Shaping a minibinder against a DUF192 protein

The target is a DUF192 domain-containing protein from Alteromonadaceae: MLRLLSLVFLVWVTTACTSVQADVVFGKARVKIGTLPDIFRVEFAHNDQQRAQGLMYRDELCPNCGMLFDFAESRIVAMWMKNTRVALDVAYFSEAGIISDIKTMAPYSLQPHPSSTEVRYALEMPAGWFAKNAVTVGQNIKIISAQKVKFR

The starting binder has 92 residues: ESDFDFFMQSIEDLTDEELKRFVKGFRKMLEKLGKEIPEERFERIASVFSRDILEALAKSGKAKEFLREFRKLAKKTKKYAVVLDALIKALR

In silico complex, binder last:
């Protein structure tokens, strides 16, 4: 009886000390953007936990790094920069790949940035990336491949 | 039917100080959106976002503070008055 109480106490204490912050592992995607000849490798958020975290807590982002978000269906979405240290721009695009919005998002800002229409995807890149590469509304983003992370 | 969905998962966890910053950011969002899209679409989008925000804030007990701050904004323009009416209806 005393040994069972000690085991239950250890399990309870271990559970109580469990970190609220779980490691989020993102998928990988390859995208073709506008008329650019390159294929870009970006992280891929495809579930609720991945989409909620996004690029939060990153100290830096490589010049051509970013994240593709799949919202699973076409909808009006909004992104913000809560806990997001790096400055980002976002392109919202449809299932057909048509860019409808490009938004500038300041670090740490809680301002929501909505899509102007129903979209399936968002692509976050470093601030100024779309303008620097002459990527504009009406151009296409094609998802060449998307590798999900599966959990057991 | 959802005409629009609001994809912001952390609103429930906002602190009181963060909520004040969020209300200011939400105002900036509405001002920018009102310039960029037709008034009918603005009213529809703004009403859906305001309802979803209220539902999330109600879970954390902060809906009254959001409404108090939003009423201050709604005194400035007709566009905000339409959104405020939708918010009041969503609370009933």
């Amino acid at each position: 009886m005393l040994r069972l109480l000690s085991l239950v106490f250890l399990v309870w204490v271990t559970t109580a000390c469990t970190s609220v912050q779980a490691d989020v592992v993102f998928g990988k995607a390859r995208v073709k953007i506008g008329t650019l000849p390159d294929i870009f490798r970006v992280e891929f958020a495809h579930n609720d936990q991945q989409r909620a975290q996004g690029l939060m807590y990153r100290d830096e982002l490589c010049p051509n790094c970013g994240m593709l978000f799949d919202f699973a269906e076409s909808r009006i979405v909004a992104m913000w920069m809560k806990n997001t240290r790096v400055a980002l721009d976002v392109a919202y695009f449809s299932e057909a790949g048509i860019i409808s919005d490009i938004k500038t998002m300041a670090p740490y800002s809680l301002q929501p940035h909505p899509s102007s229409t129903e979209v399936r995807y968002a692509l976050e890149m470093p601030a100024g990336w779309f303008a620097k590469n002459a990527v504009t509304v009406g151009q296409n983003i094609k998802i060449i491949s998307a590798q999900k992370v599966k959990f057991r | 039917e959802s005409d629009f969905d609001f994809f912001m998962q952390s609103i429930e966890d906002l602190t009181d100080e963060e909520l004040k910053r969020f209300v200011k950011g939400f105002r900036k969002m509405l001002e920018k959106l009102g310039k960029e899209i037709p008034e009918e679409r603005f009213e529809r989008i703004a009403s859906v976002f305001s309802r979803d925000i209220l539902e999330a804030l109600a879970k954390s007990g902060k809906a009254k503070e959001f409404l108090r701050e939003f009423r201050k904004l709604a005194k400035k323009t007709k566009k905000y008055a339409v959104v405020l009416d939708a918010l009041i209806k969503a609370l009933r």

Every structure and binding effect here is computed, and none is measured.

The binder lays its N-terminal loop across a site made mostly of target loops. Binder D5 pairs its backbone with target I76, F7 lies against target R51 and F71, and M8, S10, I11 and L14 gather around target W80. The binder's first helix covers target L110 to P114, and F49 in its second helix meets target I76, A78 and P114. Each mutant is compared with the baseline, the best design so far.

What happens with D5S, F7L and E18P together? Binder D5 forms a salt bridge with target R75, F7 rests against target R51 and F71, and helical E18 touches target L110.

Result: Predicted binding is greatly reduced, with no reliable placement of the binder. Removing a charge, removing an aromatic ring and putting proline in a helix could each contribute.

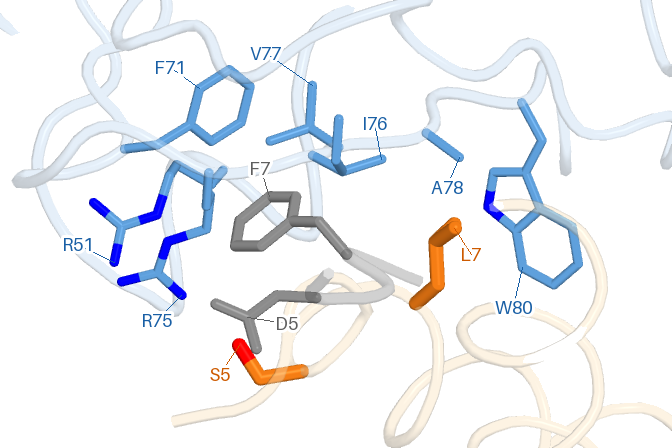
F7L and D5S laid onto the baseline pose near target R51, F71 and R75, with old side chains gray, new ones orange and target residues blue. Dashes in these pictures mark polar contacts in a single prediction; the text follows the consensus of the predictions, so the two can differ.

How about F7Q, E18H and R21Q? F7 and E18 sit as before, while binder R21 touches target L110 and hydrogen-bonds to the backbone of target Y108.

Result: The mutant scores far below the baseline, and its pose is uncertain. Glutamine may be too polar at 7 or too short at 21, but the effects cannot be separated.

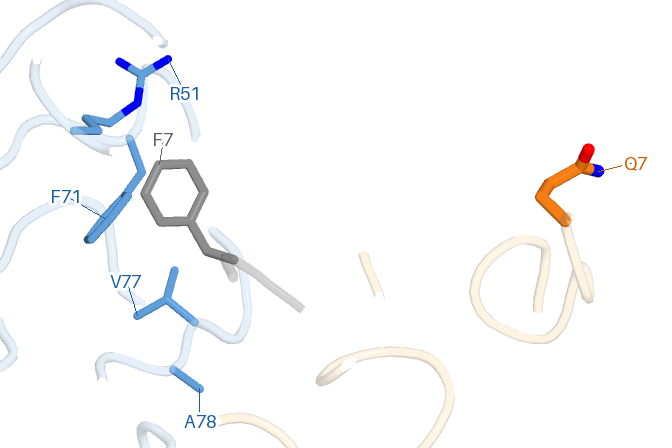
F7Q laid onto the baseline pose beside target R51 and F71.

Does E36F matter, given that E36, in the binder's first helix, has no steady contact with the target?

Result: Predicted affinity falls sharply, and no dependable pose emerges. The contacts do not explain why.

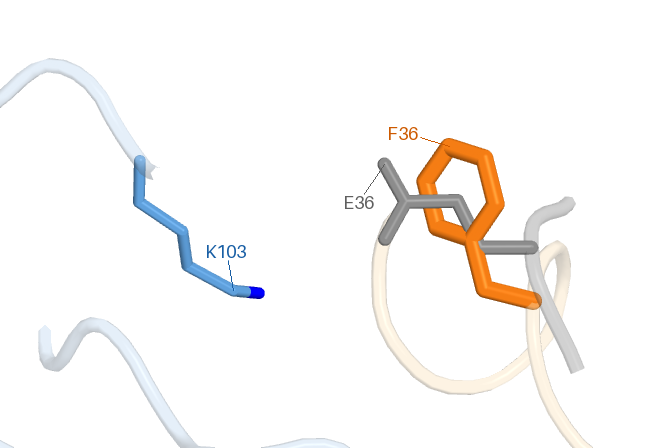
E36F with target K103.

What do F7V, Q9N and E18V do? In the binder's loop, F7 meets target R51 and F71 and Q9 meets target A52, while E18 lies against target L110.

Result: Predicted binding is much reduced, leaving the binder's position unclear. All three side chains become shorter and may no longer reach their partners.

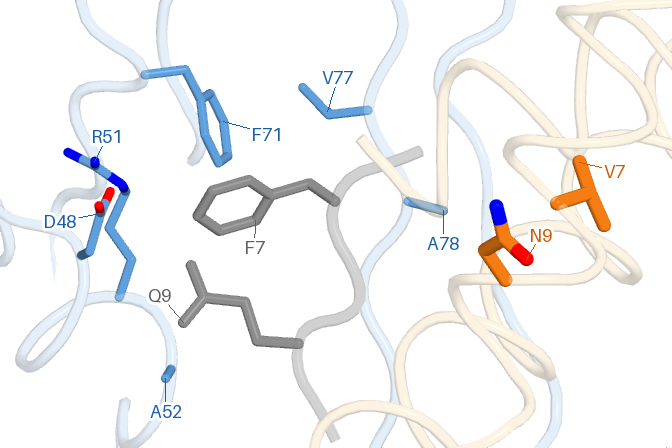
F7V and Q9N laid onto the baseline pose near target R51, A52 and F71.

What follows from S10G? Binder S10 sits against target W80, with a backbone hydrogen bond to target K82.

Result: Predicted affinity rises greatly, and S10G joins the baseline. G10 only grazes those residues, but binder F6 now reaches target I76, and F7 gains contact with target R75 and a backbone hydrogen bond with I76. Glycine allows backbone angles that are difficult for other residues, which probably lets the preceding stretch settle against the target.

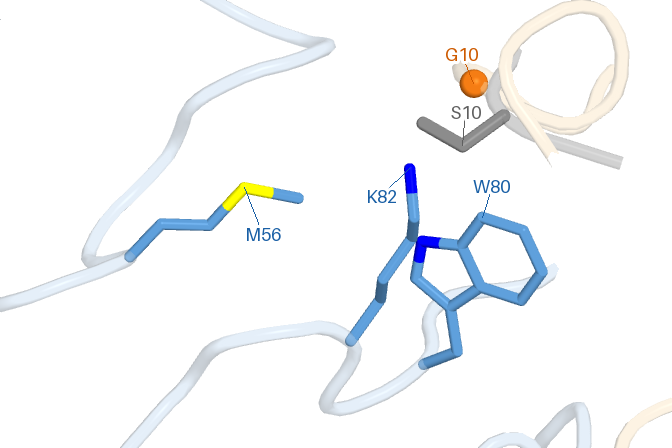
S10G beside target W80 and K82.

What about E18D, which keeps the charge but shortens the binder side chain touching target L110?

Result: This mutant scores below the baseline. D18 still touches L110, but the pose shifts, and despite some new contacts, binder D5 and F6 both lose their hold on target I76. Aspartate's shorter reach and weaker preference for helices may be responsible.

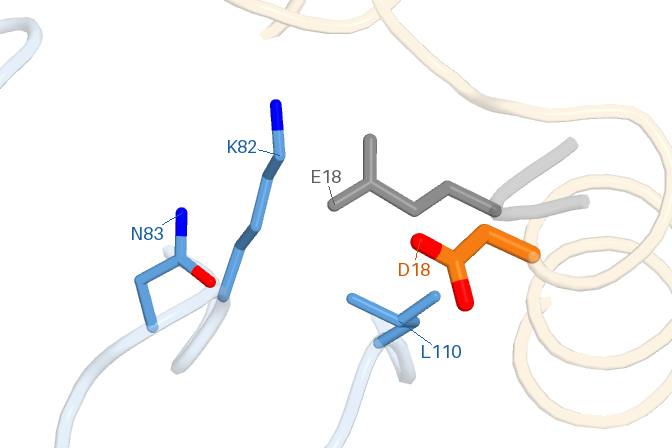
E18D near target K82, N83 and L110.

How do E18R, F26N and F49Y fare? Binder E18 touches target L110, F26 brushes target P112, and F49 now rests on target A78 and P112.

Result: Predicted affinity drops steeply, and the complex cannot be modelled with confidence. A reversed charge and greater polarity at two hydrophobic positions are all plausible causes.

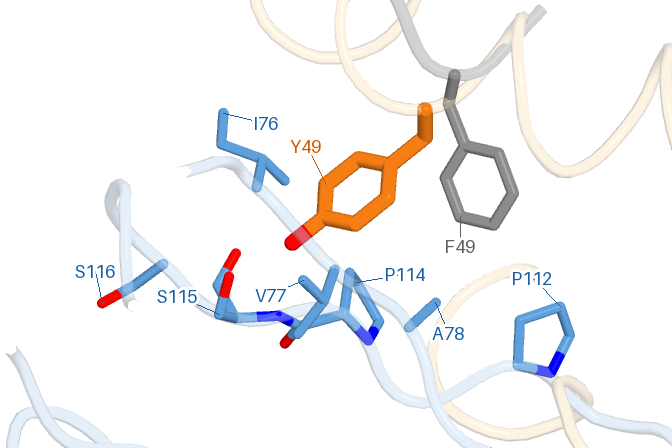
F49Y laid onto the baseline pose near target I76, A78 and P112.

What does a hydroxyl do in F7Y? Binder F7 contacts target R51, F71 and R75, and its backbone pairs with target I76 and A78.

Result: Predicted binding is reduced. Y7 hydrogen-bonds to target R51 and lies against R51, F71 and V77, but the backbone pairing and the R75 contact disappear. In this version of the loop, accommodating the hydroxyl seems to pull the main chain out of line.

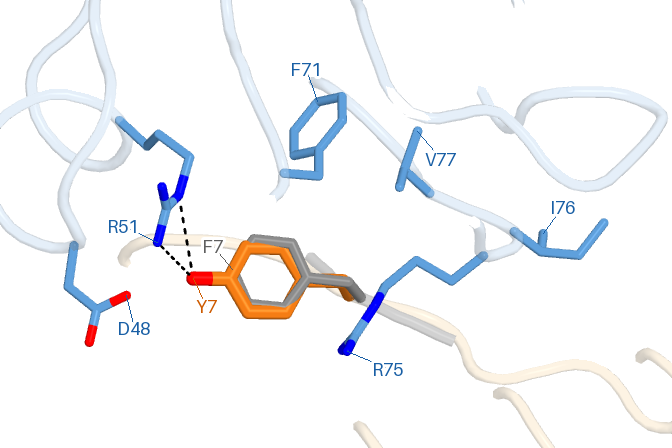
F7Y among target R51, F71, R75 and I76.

And I11Q, at a binder loop residue that now only skims target W80?

Result: The mutant scores well below the baseline. Q11 finds no steady partner, and the pose shifts. Binder I45 reaches target I76, but D5 and F6 lose it, and F7 leaves target R75. Isoleucine may help hold the loop in shape, a role its light target contact would conceal.

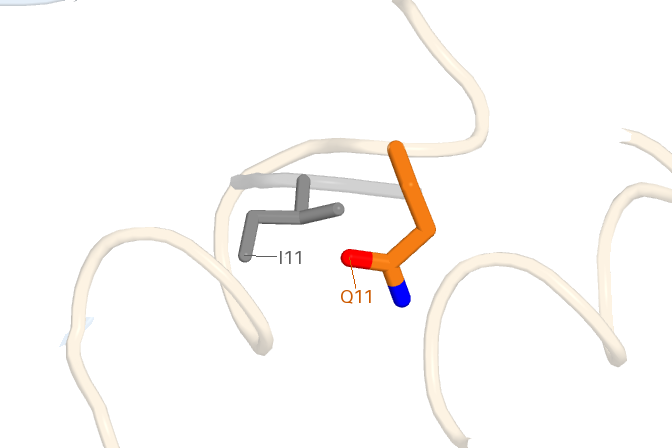
I11Q, with the old binder laid onto the new pose and no target residue close enough to draw.

What comes of D5N, F7L and D13E? Binder D5 touches target R75, lies near the like charge of target E73 and pairs with the I76 backbone. F7 has its ring against target R51, F71 and R75 and its backbone paired with I76 and A78, while D13 grazes target K82.

Result: Predicted affinity falls a long way. N5 keeps only R75, and E13 just brushes target A16. L7 retains R51 and F71 and reaches target M79, but its backbone now bonds to target W80. The loop appears to have slipped from its register along I76 and A78.

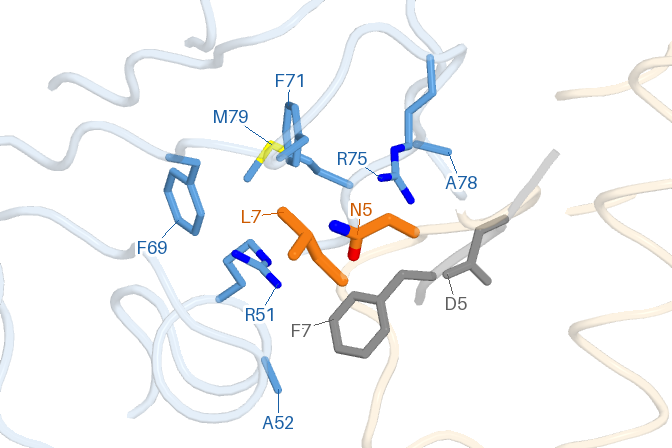
F7L and D5N near target R51, F71, R75 and M79, with the old binder laid onto the new pose.

What about D3E, F7M and D13N? Binder D3 and D13 lightly touch target E118 and K82, respectively, and F7 holds the same ring and backbone contacts.

Result: Predicted binding is reduced. E3 brushes target R75, N13 has no steady partner, and M7 makes only faint contact with target A78 and W80. Flexible methionine may be a poor stand-in for a flat ring, though it is not tested alone.

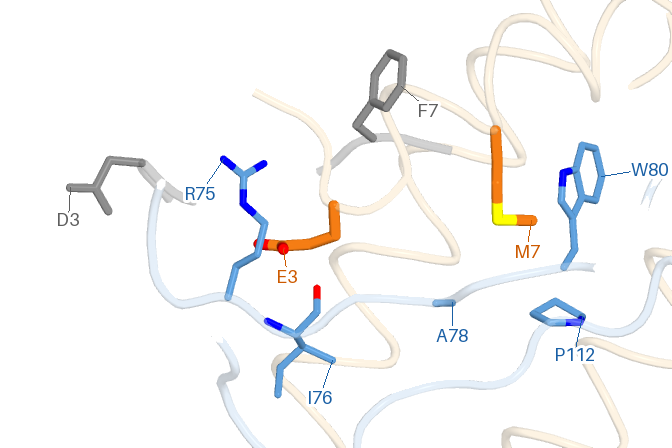
F7M and D3E near target R75, A78 and W80, with the old binder laid onto the new pose.

Where do E18W, F22Y and I45Q lead? Binder E18 meets target L110, F22 nestles among target W80, L110 and P112, and I45 in the second helix grazes target S116.

Result: The design scores far below the baseline and has no trustworthy pose. Bulk at 18 or a hydroxyl at 22 could crowd this hydrophobic patch, and glutamine at 45 may also contribute.

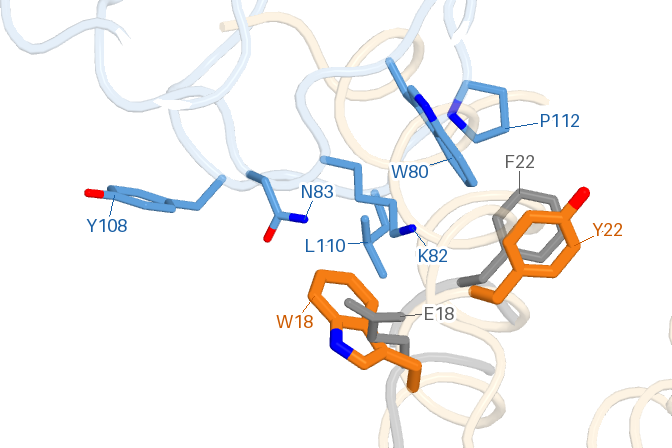
F22Y and E18W laid onto the baseline pose near target W80, L110 and P112.

What is the effect of E18P, L33F and R41Q? Binder E18 touches target L110, L33 skims target P114, and R41 hydrogen-bonds to the backbone of target S116.

Result: Predicted binding is severely reduced, and the binder's placement is doubtful. Proline may disrupt the helix, but the other two substitutions cannot be cleared.

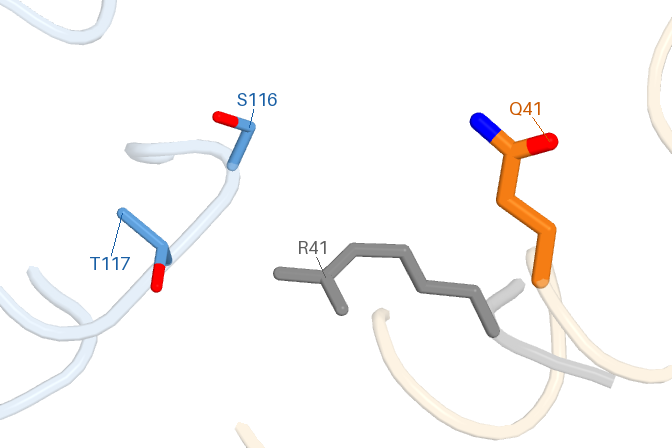
R41Q laid onto the baseline pose beside target S116 and T117.

What happens when F7Y comes with Q9P and F26Y? Binder F7 meets target R51, F71 and R75 and pairs with the I76 and A78 backbone. Q9 touches target D48, R51 and A52 and hydrogen-bonds to R51, and F26 brushes target P112.

Result: Predicted binding is improved, and all three substitutions enter the baseline. Y7 hydrogen-bonds to R51 and this time keeps the backbone pairing. P9 fits against target R51, F71 and M79, while Y26 still only brushes P112. Binder L14 leaves target K82, which gains a backbone hydrogen bond from D13 and a salt bridge from E18. Since F7Y alone reduces predicted binding, its companions evidently matter. Proline may fix the loop in a shape that suits tyrosine, although no mutant separates it from F26Y.

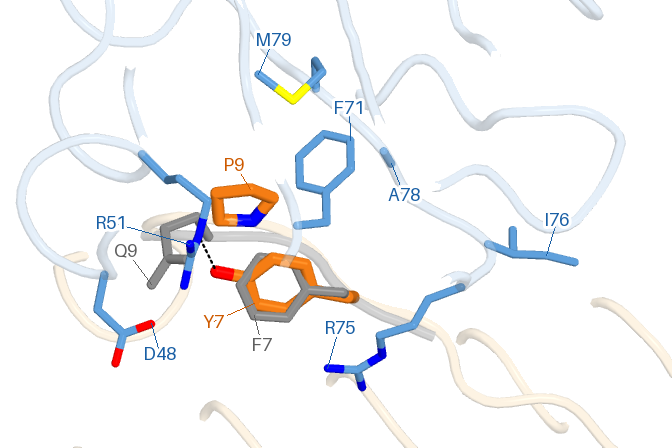
F7Y and Q9P among target R51, F71, I76 and M79.

What does I45F change, at a position in the binder's second helix that now lacks steady target contact?

Result: Predicted binding is essentially unchanged, so the baseline stands. F45 reaches target I76 and P114, but binder F49 trades I76 for A78, and P9 loses target F71. Gains and losses seem to cancel.

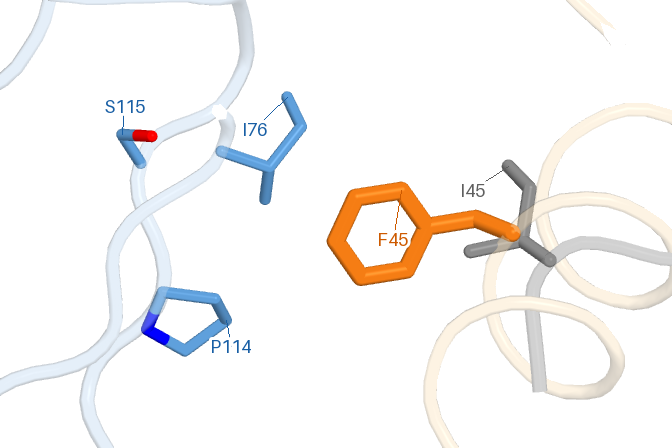
I45F near target I76 and P114.

The best design carries F7Y, Q9P, S10G and F26Y, has a confidently modelled interface and scores far above the start: ESDFDFYMPGIEDLTDEELKRFVKGYRKMLEKLGKEIPEERFERIASVFSRDILEALAKSGKAKEFLREFRKLAKKTKKYAVVLDALIKALR

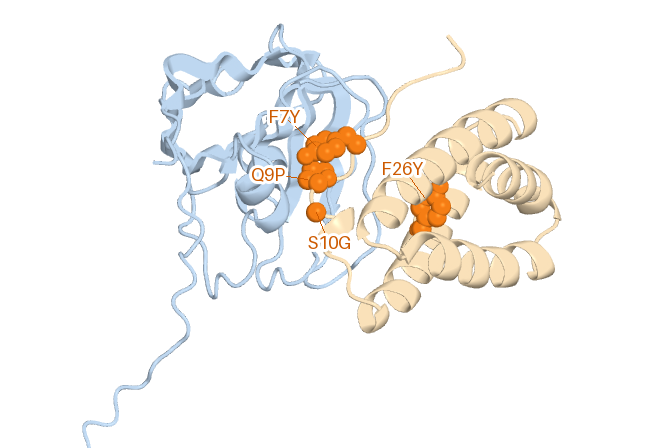
The final complex, with the target pale blue, the binder pale orange and the side chains that differ from the start as orange spheres.

What does this target want from a binder? The predictions favor a loop whose backbone pairs with target I76 and A78 through binder positions 5 and 7. They favor an aromatic ring at 7 beside target R51 and F71, with tyrosine preferred only in the company of P9 and Y26. Glycine at 10 brings the clearest single gain, and isoleucine at 11 is preferred to glutamine.

Hydrophobic M8, L14, F22, M29 and F49 cover target W80, L110, P112, P114 and I76, though none is tested alone. At the edge, binder E18 pairs with target K82, and R21 reaches the backbone of target Y108. The predictions argue against shortening E18 to aspartate, against phenylalanine at 36 and, less directly, against non-aromatic residues at 7. Above all, they disfavor new side-chain contacts that come at the cost of the loop's backbone pairing.